# Designing a minibinder for ribosomal protein uL18

This site on the bacterial large ribosomal subunit protein uL18 poses a mixed chemical problem. Its exposed sheet sets aromatic and aliphatic side chains among charged and polar ones, so a binder must cover greasy surface without stranding groups that need water or a partner. All structures and binding effects here are computed, not measured.

Target sequence: MVSKVSVTRRAGRVRRKLKAVATERPRLSVYRSSKHIYAQVIDDVKGHTLAAASSLDKDLREKLKTGADVDAAGVVGKLIAERAKKAGIDKVVFDRGPYIYHGRVKALADAAREGGLEF

Starting binder: SEELKRELKELIEEIKEVAKRKGYDLDVFLRERKYESGFGIIHILFVVEFPSGNHEMIPLFANEGDEDARYELAIELSERYKKWLEEVNQ

Computed backbone of the complex, before any changes:
Amino acid sequence: MVSKVSVTRRAGRVRRKLKAVATERPRLSVYRSSKHIYAQVIDDVKGHTLAAASSLDKDLREKLKTGADVDAAGVVGKLIAERAKKAGIDKVVFDRGPYIYHGRVKALADAAREGGLEF
Amino acid sequence: SEELKRELKELIEEIKEVAKRKGYDLDVFLRERKYESGFGIIHILFVVEFPSGNHEMIPLFANEGDEDARYELAIELSERYKKWLEEVNQ
């Protein structure tokens, strides 16, 4: 049912809206829980994650004592910057979500900047 | 579309309850973003532990104004949950 004329018209309208926002930088989005911290670099235009990193990554599990502290946030920040650069991304908009810019969120952002992301 | 958003939140709460009951780590985040152009996006980040001990970080996206895309998001979340549930029902 969803493959019909309605979908075609909607796709055309979506492309026009995507073009209208095409100059926007990808978004470095931060999520956290009591146990872990997560980061994504997101292309909102295409609806894609371009790079992701978290305290759950296998690359980090052996290095981290916990996913819940400022040190873990810094390690994740460095890793997301590295992965974003491999994907050709050097400029982002920082999205702290509903979190205050301090503690783990700030540590992640600071490390991402040190890793070469501009925001 | 408030009905679909309510259904998504109810599914997310069910997933969290099942994961807690079975002793698996799970984080689910739902965020919306609107631009001045009227373009909006729904983003779900589904982080789930599998029986192997591995975690997956599964992003799901939909254009908020696209009813078909929102419906497909709900279907994909349900399918990912069903697959996870089959793996954890031992």
């Amino acid at each position: 049912m969803v493959s019909k004329v309605s979908v075609t018209r909607r796709a055309g309208r979506v492309r026009r809206k995507l073009k209208a926002v095409a100059t926007e930088r990808p978004r470095l989005s931060v999520y956290r829980s009591s146990k872990h911290i997560y980061a994504q670099v997101i292309d909102d235009v295409k609806g894609h994650t371009l790079a992701a990193a978290s305290s759950l990554d296998k690359d980090l599990r052996e290095k981290l004592k916990t996913g819940a502290d400022v040190d873990a946030a810094g390690v994740v920040g460095k890793l997301i910057a590295e992965r974003a650069k491999k994907a050709g991304i050097d400029k982002v908009v920082f999205d702290r979500g509903p979190y205050i810019y301090h503690g783990r969120v700030k540590a992640l952002a600071d490390a991402a900047r040190e890793g070469g992301l501009e925001f | 579309s408030e009905e679909l958003k309510r259904e998504l939140k109810e599914l997310i709460e069910e997933i969290k309850e099942v994961a807690k009951r079975k002793g698996y780590d799970l984080d689910v985040f739902l965020r919306e973003r609107k631009y001045e152009s009227g373009f909006g996006i729904i983003h779900i980040l589904f982080v789930v532990e599998f029986p192997s001990g591995n975690h997956e970080m599964i992003p799901l996206f939909a254009n908020e104004g696209d009813e078909d895309a929102r419906y497909e998001l709900a279907i994909e979340l349900s399918e990912r949950y069903k697959k996870w549930l089959e793996e954890v029902n031992q």

Each step mutates the running best, initially this 90-residue design. Residues belong to the binder unless marked as the target's.

## Step 1: Arg33 to Val

Q: What does valine do at this first-strand position?

A: Predicted affinity decreases sharply. Arg33 lies against target Arg27, despite their like charges, and forms a salt bridge with target Asp95. Valine lacks that reach and charge, a plausible cause, though the variant cannot be placed reliably.

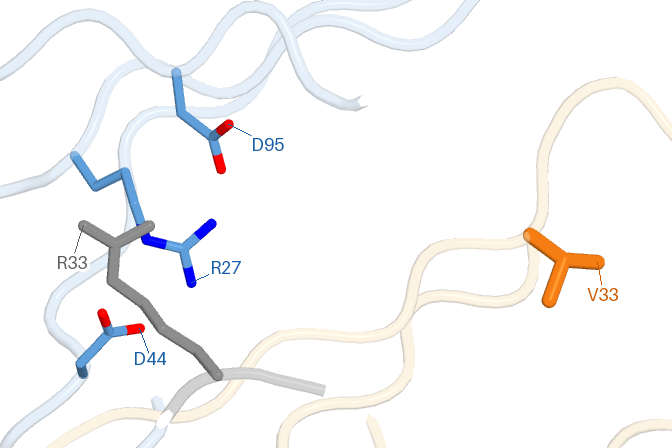
Arg33 to Val overlaid on the earlier pose, old side chain gray and new orange, with target Arg27, Asp44 and Asp95 blue. In every panel, a dashed line is a polar contact in that particular model; the text follows the consensus of the predictions, so the two can differ.

## Step 2: Val47 to Ala

Q: What follows from trimming this second-strand side chain?

A: The score is essentially unchanged, and Val47 stays. Both residues touch target Tyr38, and Leu45 now joins in, perhaps compensating.

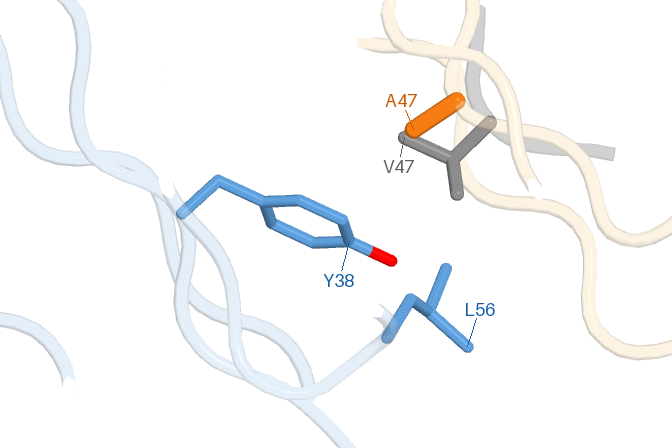
Val47 to Ala, with target Tyr38 and Leu56.

## Step 3: Leu45 to Ala

Q: How does alanine fare nearby on the same strand?

A: It underperforms in silico. Leu45 rests on target Tyr31 and Gln40, which a methyl group probably cannot cover. No dependable binding geometry emerges.

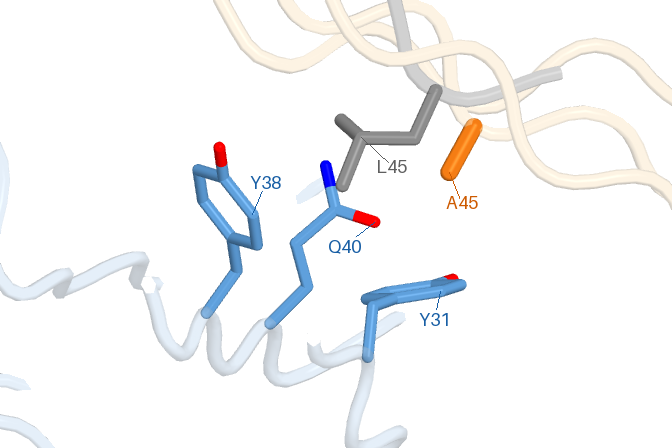
Leu45 to Ala, with target Tyr31, Tyr38 and Gln40.

## Step 4: His43 to Gln

Q: What if an amide replaces this second-strand ring?

A: Predicted affinity holds steady, and His43 stays. Histidine hydrogen-bonds to target Tyr31 and Gln40, glutamine to target Arg27 and Tyr31, apparently an even trade.

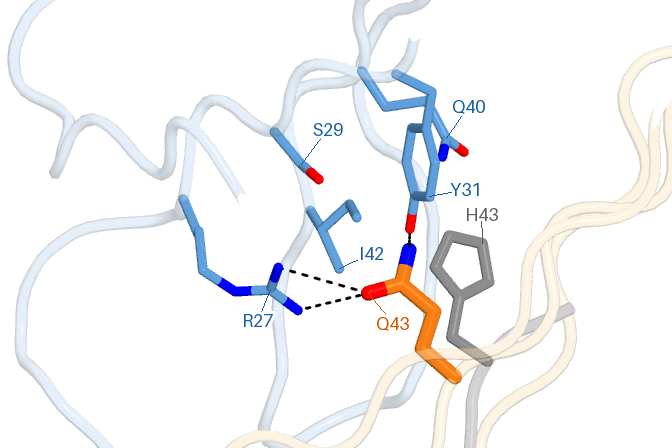
His43 to Gln, with target Arg27, Tyr31 and Gln40.

## Step 5: Leu45 to Val

Q: How does a shorter branched side chain do here?

A: It is inferior by the score. Valine keeps target Tyr31 but loses target Gln40, which Met57 picks up, and packing by Tyr35, His43 and Phe61 thins. Together with alanine, this suggests that leucine's length matters.

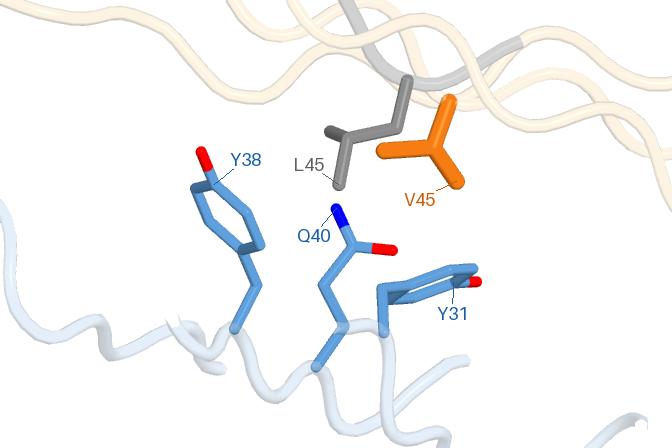
Leu45 to Val, with target Tyr31, Tyr38 and Gln40.

## Step 6: Arg33 to Ile

Q: What about a hydrophobe larger than valine here?

A: It underperforms badly in silico, with no trustworthy pose. Isoleucine cannot replace the salt bridge to target Asp95 either, suggesting a need for arginine's length or charge.

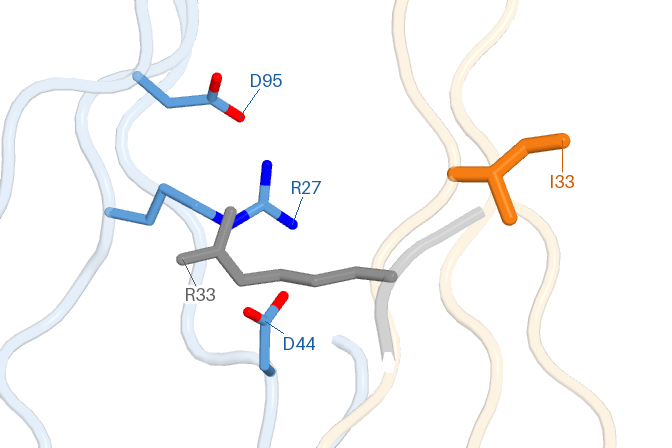
Arg33 to Ile overlaid on the earlier pose, with target Arg27, Asp44 and Asp95.

## Step 7: Phe61 to Leu

Q: What happens when this third-strand aromatic becomes aliphatic?

A: Predicted affinity decreases. Both side chains meet target Ile42, Gly47 and His48, so the contacts leave this unexplained. A flat ring may cover the patch more fully.

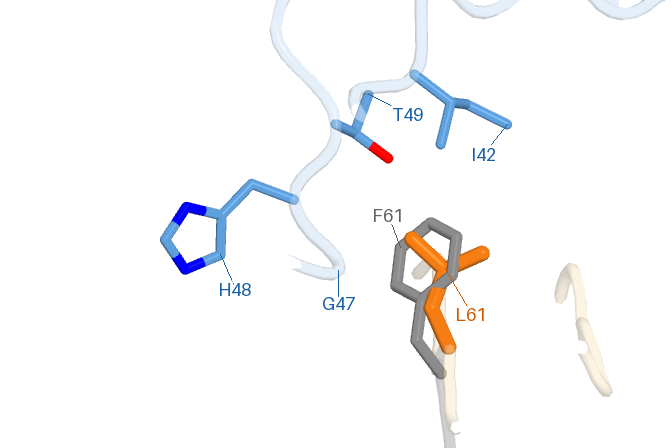
Phe61 to Leu, with target Ile42, Gly47 and His48.

## Step 8: Tyr35 to Lys

Q: How does a positive charge fare at this first-strand position?

A: The variant is inferior by the score. Tyrosine lies against target Val21, Glu24 and Asp44, hydrogen-bonding to the last. Lysine only grazes them, so opposite charge seems a poor substitute for the ring's fit.

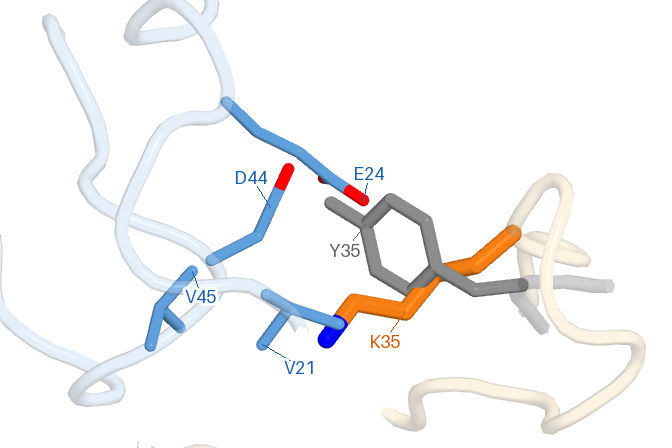
Tyr35 to Lys, with target Val21, Glu24 and Asp44.

## Step 9: Asp27 to Glu

Q: What does lengthening this first-strand acid do?

A: Predicted affinity increases, giving a new running best. Aspartate hydrogen-bonds to target Ser33 and Tyr38, whereas glutamate simply rests against that serine. The binder shifts: Glu49 gains a salt bridge to target Arg61, Trp84 meets target Val2, and Arg80 nears the like-charged target Arg9. Among the losses are Arg33's bridge to target Asp95 and His55's hydrogen bond to target Arg61. The benefit may come from the overall repositioning.

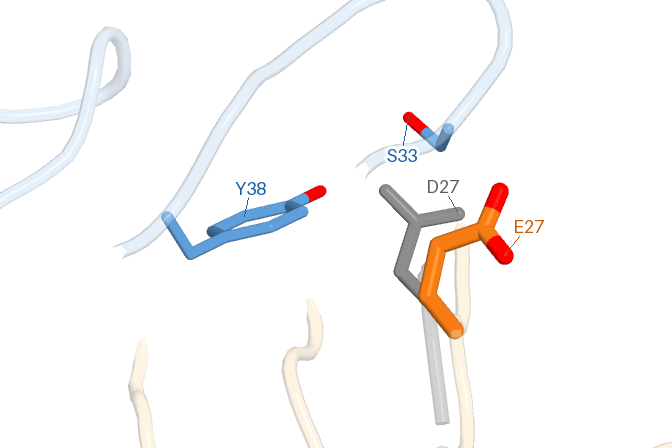
Asp27 to Glu, with target Ser33 and Tyr38.

## Step 10: Leu77 to Val

Q: What if this side chain on the second helix shrinks?

A: The designs score about equally, and Leu77 stays. Its contact with target Val7 disappears, so that contact probably contributes little.

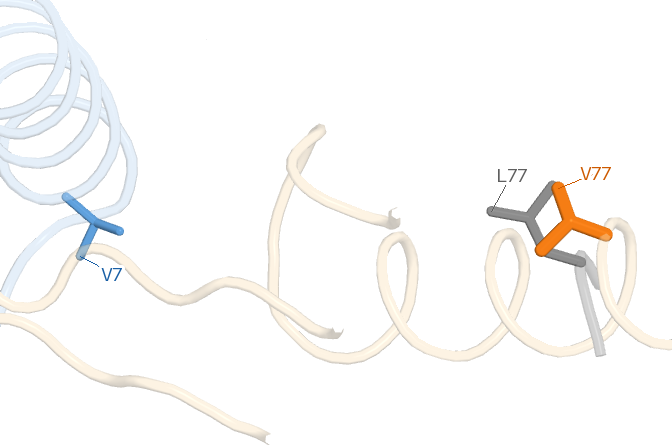
Leu77 to Val, with target Val7.

## Step 11: Ser37 to Asn

Q: How does an amide fare in the loop after the first strand?

A: It outperforms serine in silico and is carried forward. Serine brushes target Val21, and asparagine only skims target Leu18 and Val21, so the effect is probably indirect. Arg33 switches its salt bridge from target Asp44 back to Asp95, His43 hydrogen-bonds to target Gln40, and Asn63 to the backbone of target Val45. Arg80 also leaves target Arg9.

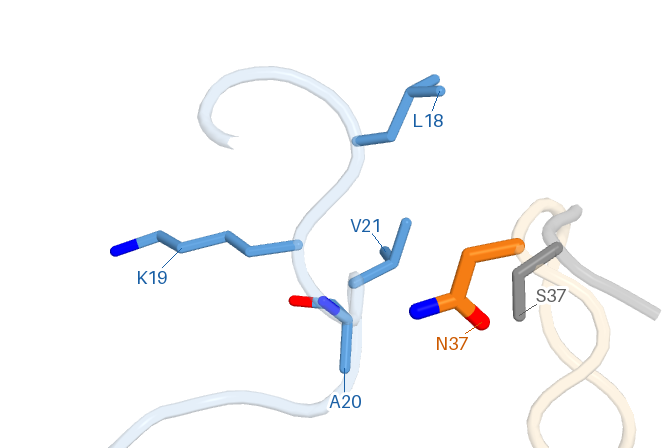
Ser37 to Asn, with target Leu18 and Val21.

## Step 12: Ile41 to Leu

Q: What does moving this second-strand side chain's branch do?

A: Predicted affinity barely moves, and Ile41 stays. Leucine keeps contact with target Asp44 and adds target Leu18, while His43 loses its bonds to target Tyr31 and Gln40. These changes may cancel.

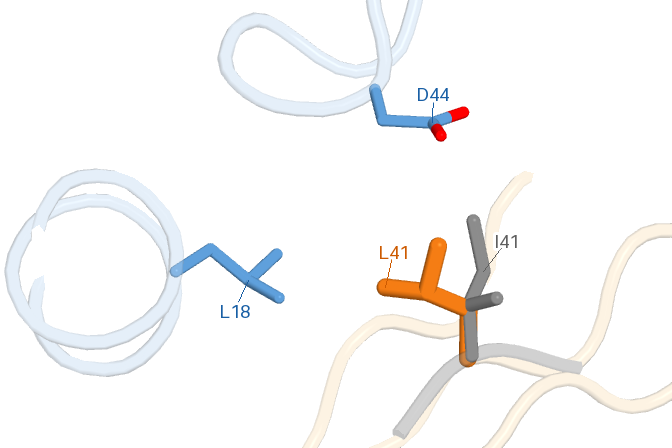
Ile41 to Leu, the old binder overlaid on the new pose, with target Leu18 and Asp44.

## Step 13: Glu36 to Val

Q: What happens when this loop acid becomes hydrophobic?

A: The variant is far inferior by the score. Neither residue touches the target consistently. Despite new packing on target Leu18, Arg33 loses target Asp95 and His43 trades target Tyr31 for Arg27. Similar losses are tolerated in other steps, so contacts alone do not explain this. Valine may distort the loop.

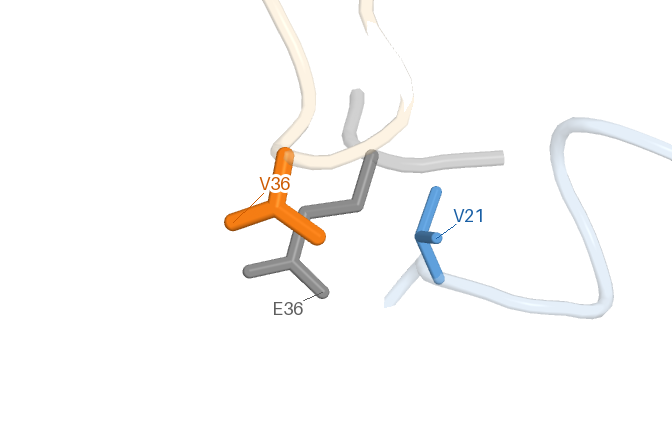
Glu36 to Val, the old binder overlaid on the new pose, with target Val21.

## Step 14: Glu27 to Gln

Q: What follows from neutralizing this first-strand acid?

A: The result is a near tie in silico, and Glu27 stays. Both residues touch target Ser33, and Phe39 gains target Lys17. Length seems to matter more here than charge.

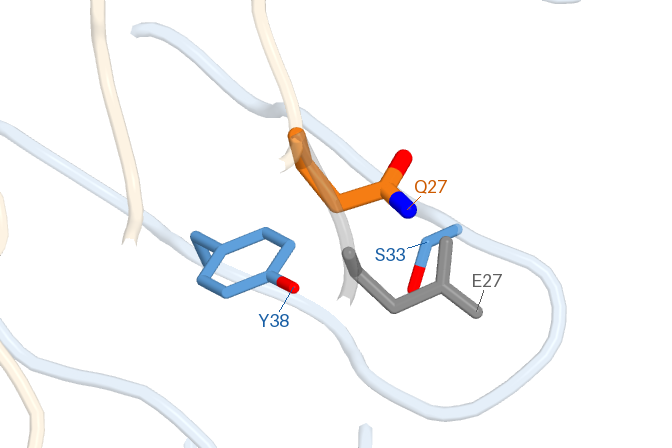
Glu27 to Gln, with target Ser33 and Tyr38.

## Step 15: Val47 to Glu

Q: How does an acid fare at this second-strand position?

A: Predicted affinity decreases steeply, and the pose is uncertain. Valine and alanine both sit against target Tyr38, where a carboxylate would probably shed water without adequate compensation.

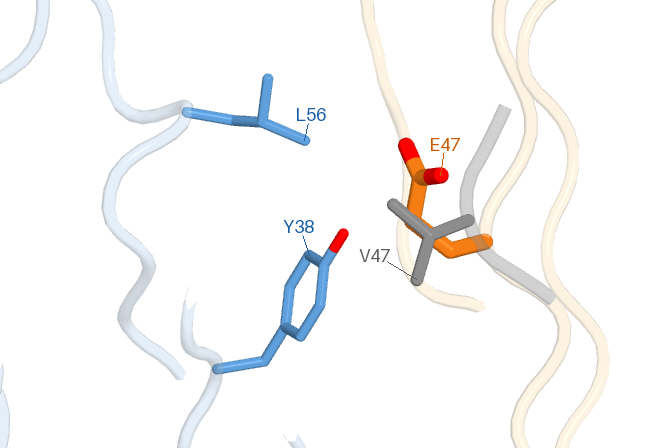
Val47 to Glu overlaid on the earlier pose, with target Tyr38 and Leu56.

## Step 16: Pro59 to Ser

Q: What does replacing this third-strand proline do?

A: Serine is superior by the score and joins the running best. Proline scarcely reaches target Gln40 and Thr49, while serine hydrogen-bonds to that glutamine as His43 and Leu45 release it. Arg31 gains a hydrogen bond to target Tyr99, and Tyr35 leaves target Val21. The new bonds may explain the gain, as may a backbone better suited to a strand.

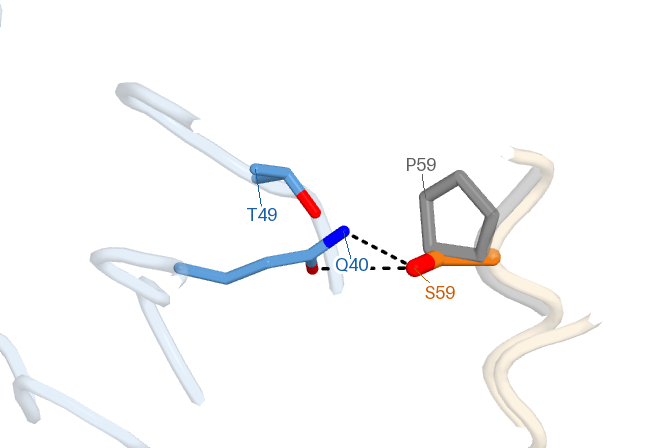
Pro59 to Ser, with target Gln40 and Thr49.

## The resulting design

The overall best combines Asp27 to Glu, Ser37 to Asn and Pro59 to Ser, and far outperforms the start in silico.

Its sequence: SEELKRELKELIEEIKEVAKRKGYDLEVFLRERKYENGFGIIHILFVVEFPSGNHEMISLFANEGDEDARYELAIELSERYKKWLEEVNQ

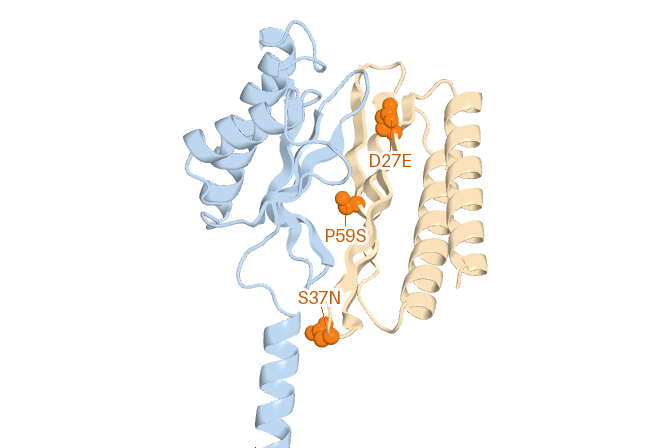
The final complex, target pale blue and binder pale orange, with the mutated side chains as orange spheres.

## What this target wants

The predictions favor a sheet that combines packing with well-placed polar groups. They prefer long, positive Arg33 near target Asp95, aromatic Tyr35 at target Asp44, full-length Leu45 on target Tyr31, a small nonpolar residue at position 47 on target Tyr38, and the Phe61 ring over target Ile42, Gly47 and His48. Phe29 and Arg31 also contact target Tyr31, but their importance is untested.

They also favor glutamate or glutamine at position 27, asparagine at loop position 37, and Ser59 bonding to target Gln40. Positions 41, 43 and 77 tolerate the conservative mutations tried.

They disfavor branched hydrophobes at position 33, lysine at 35, shorter side chains at 45, an acid at 47 and leucine at 61. Valine at 36 is also costly, even though that position makes no lasting contact with the target.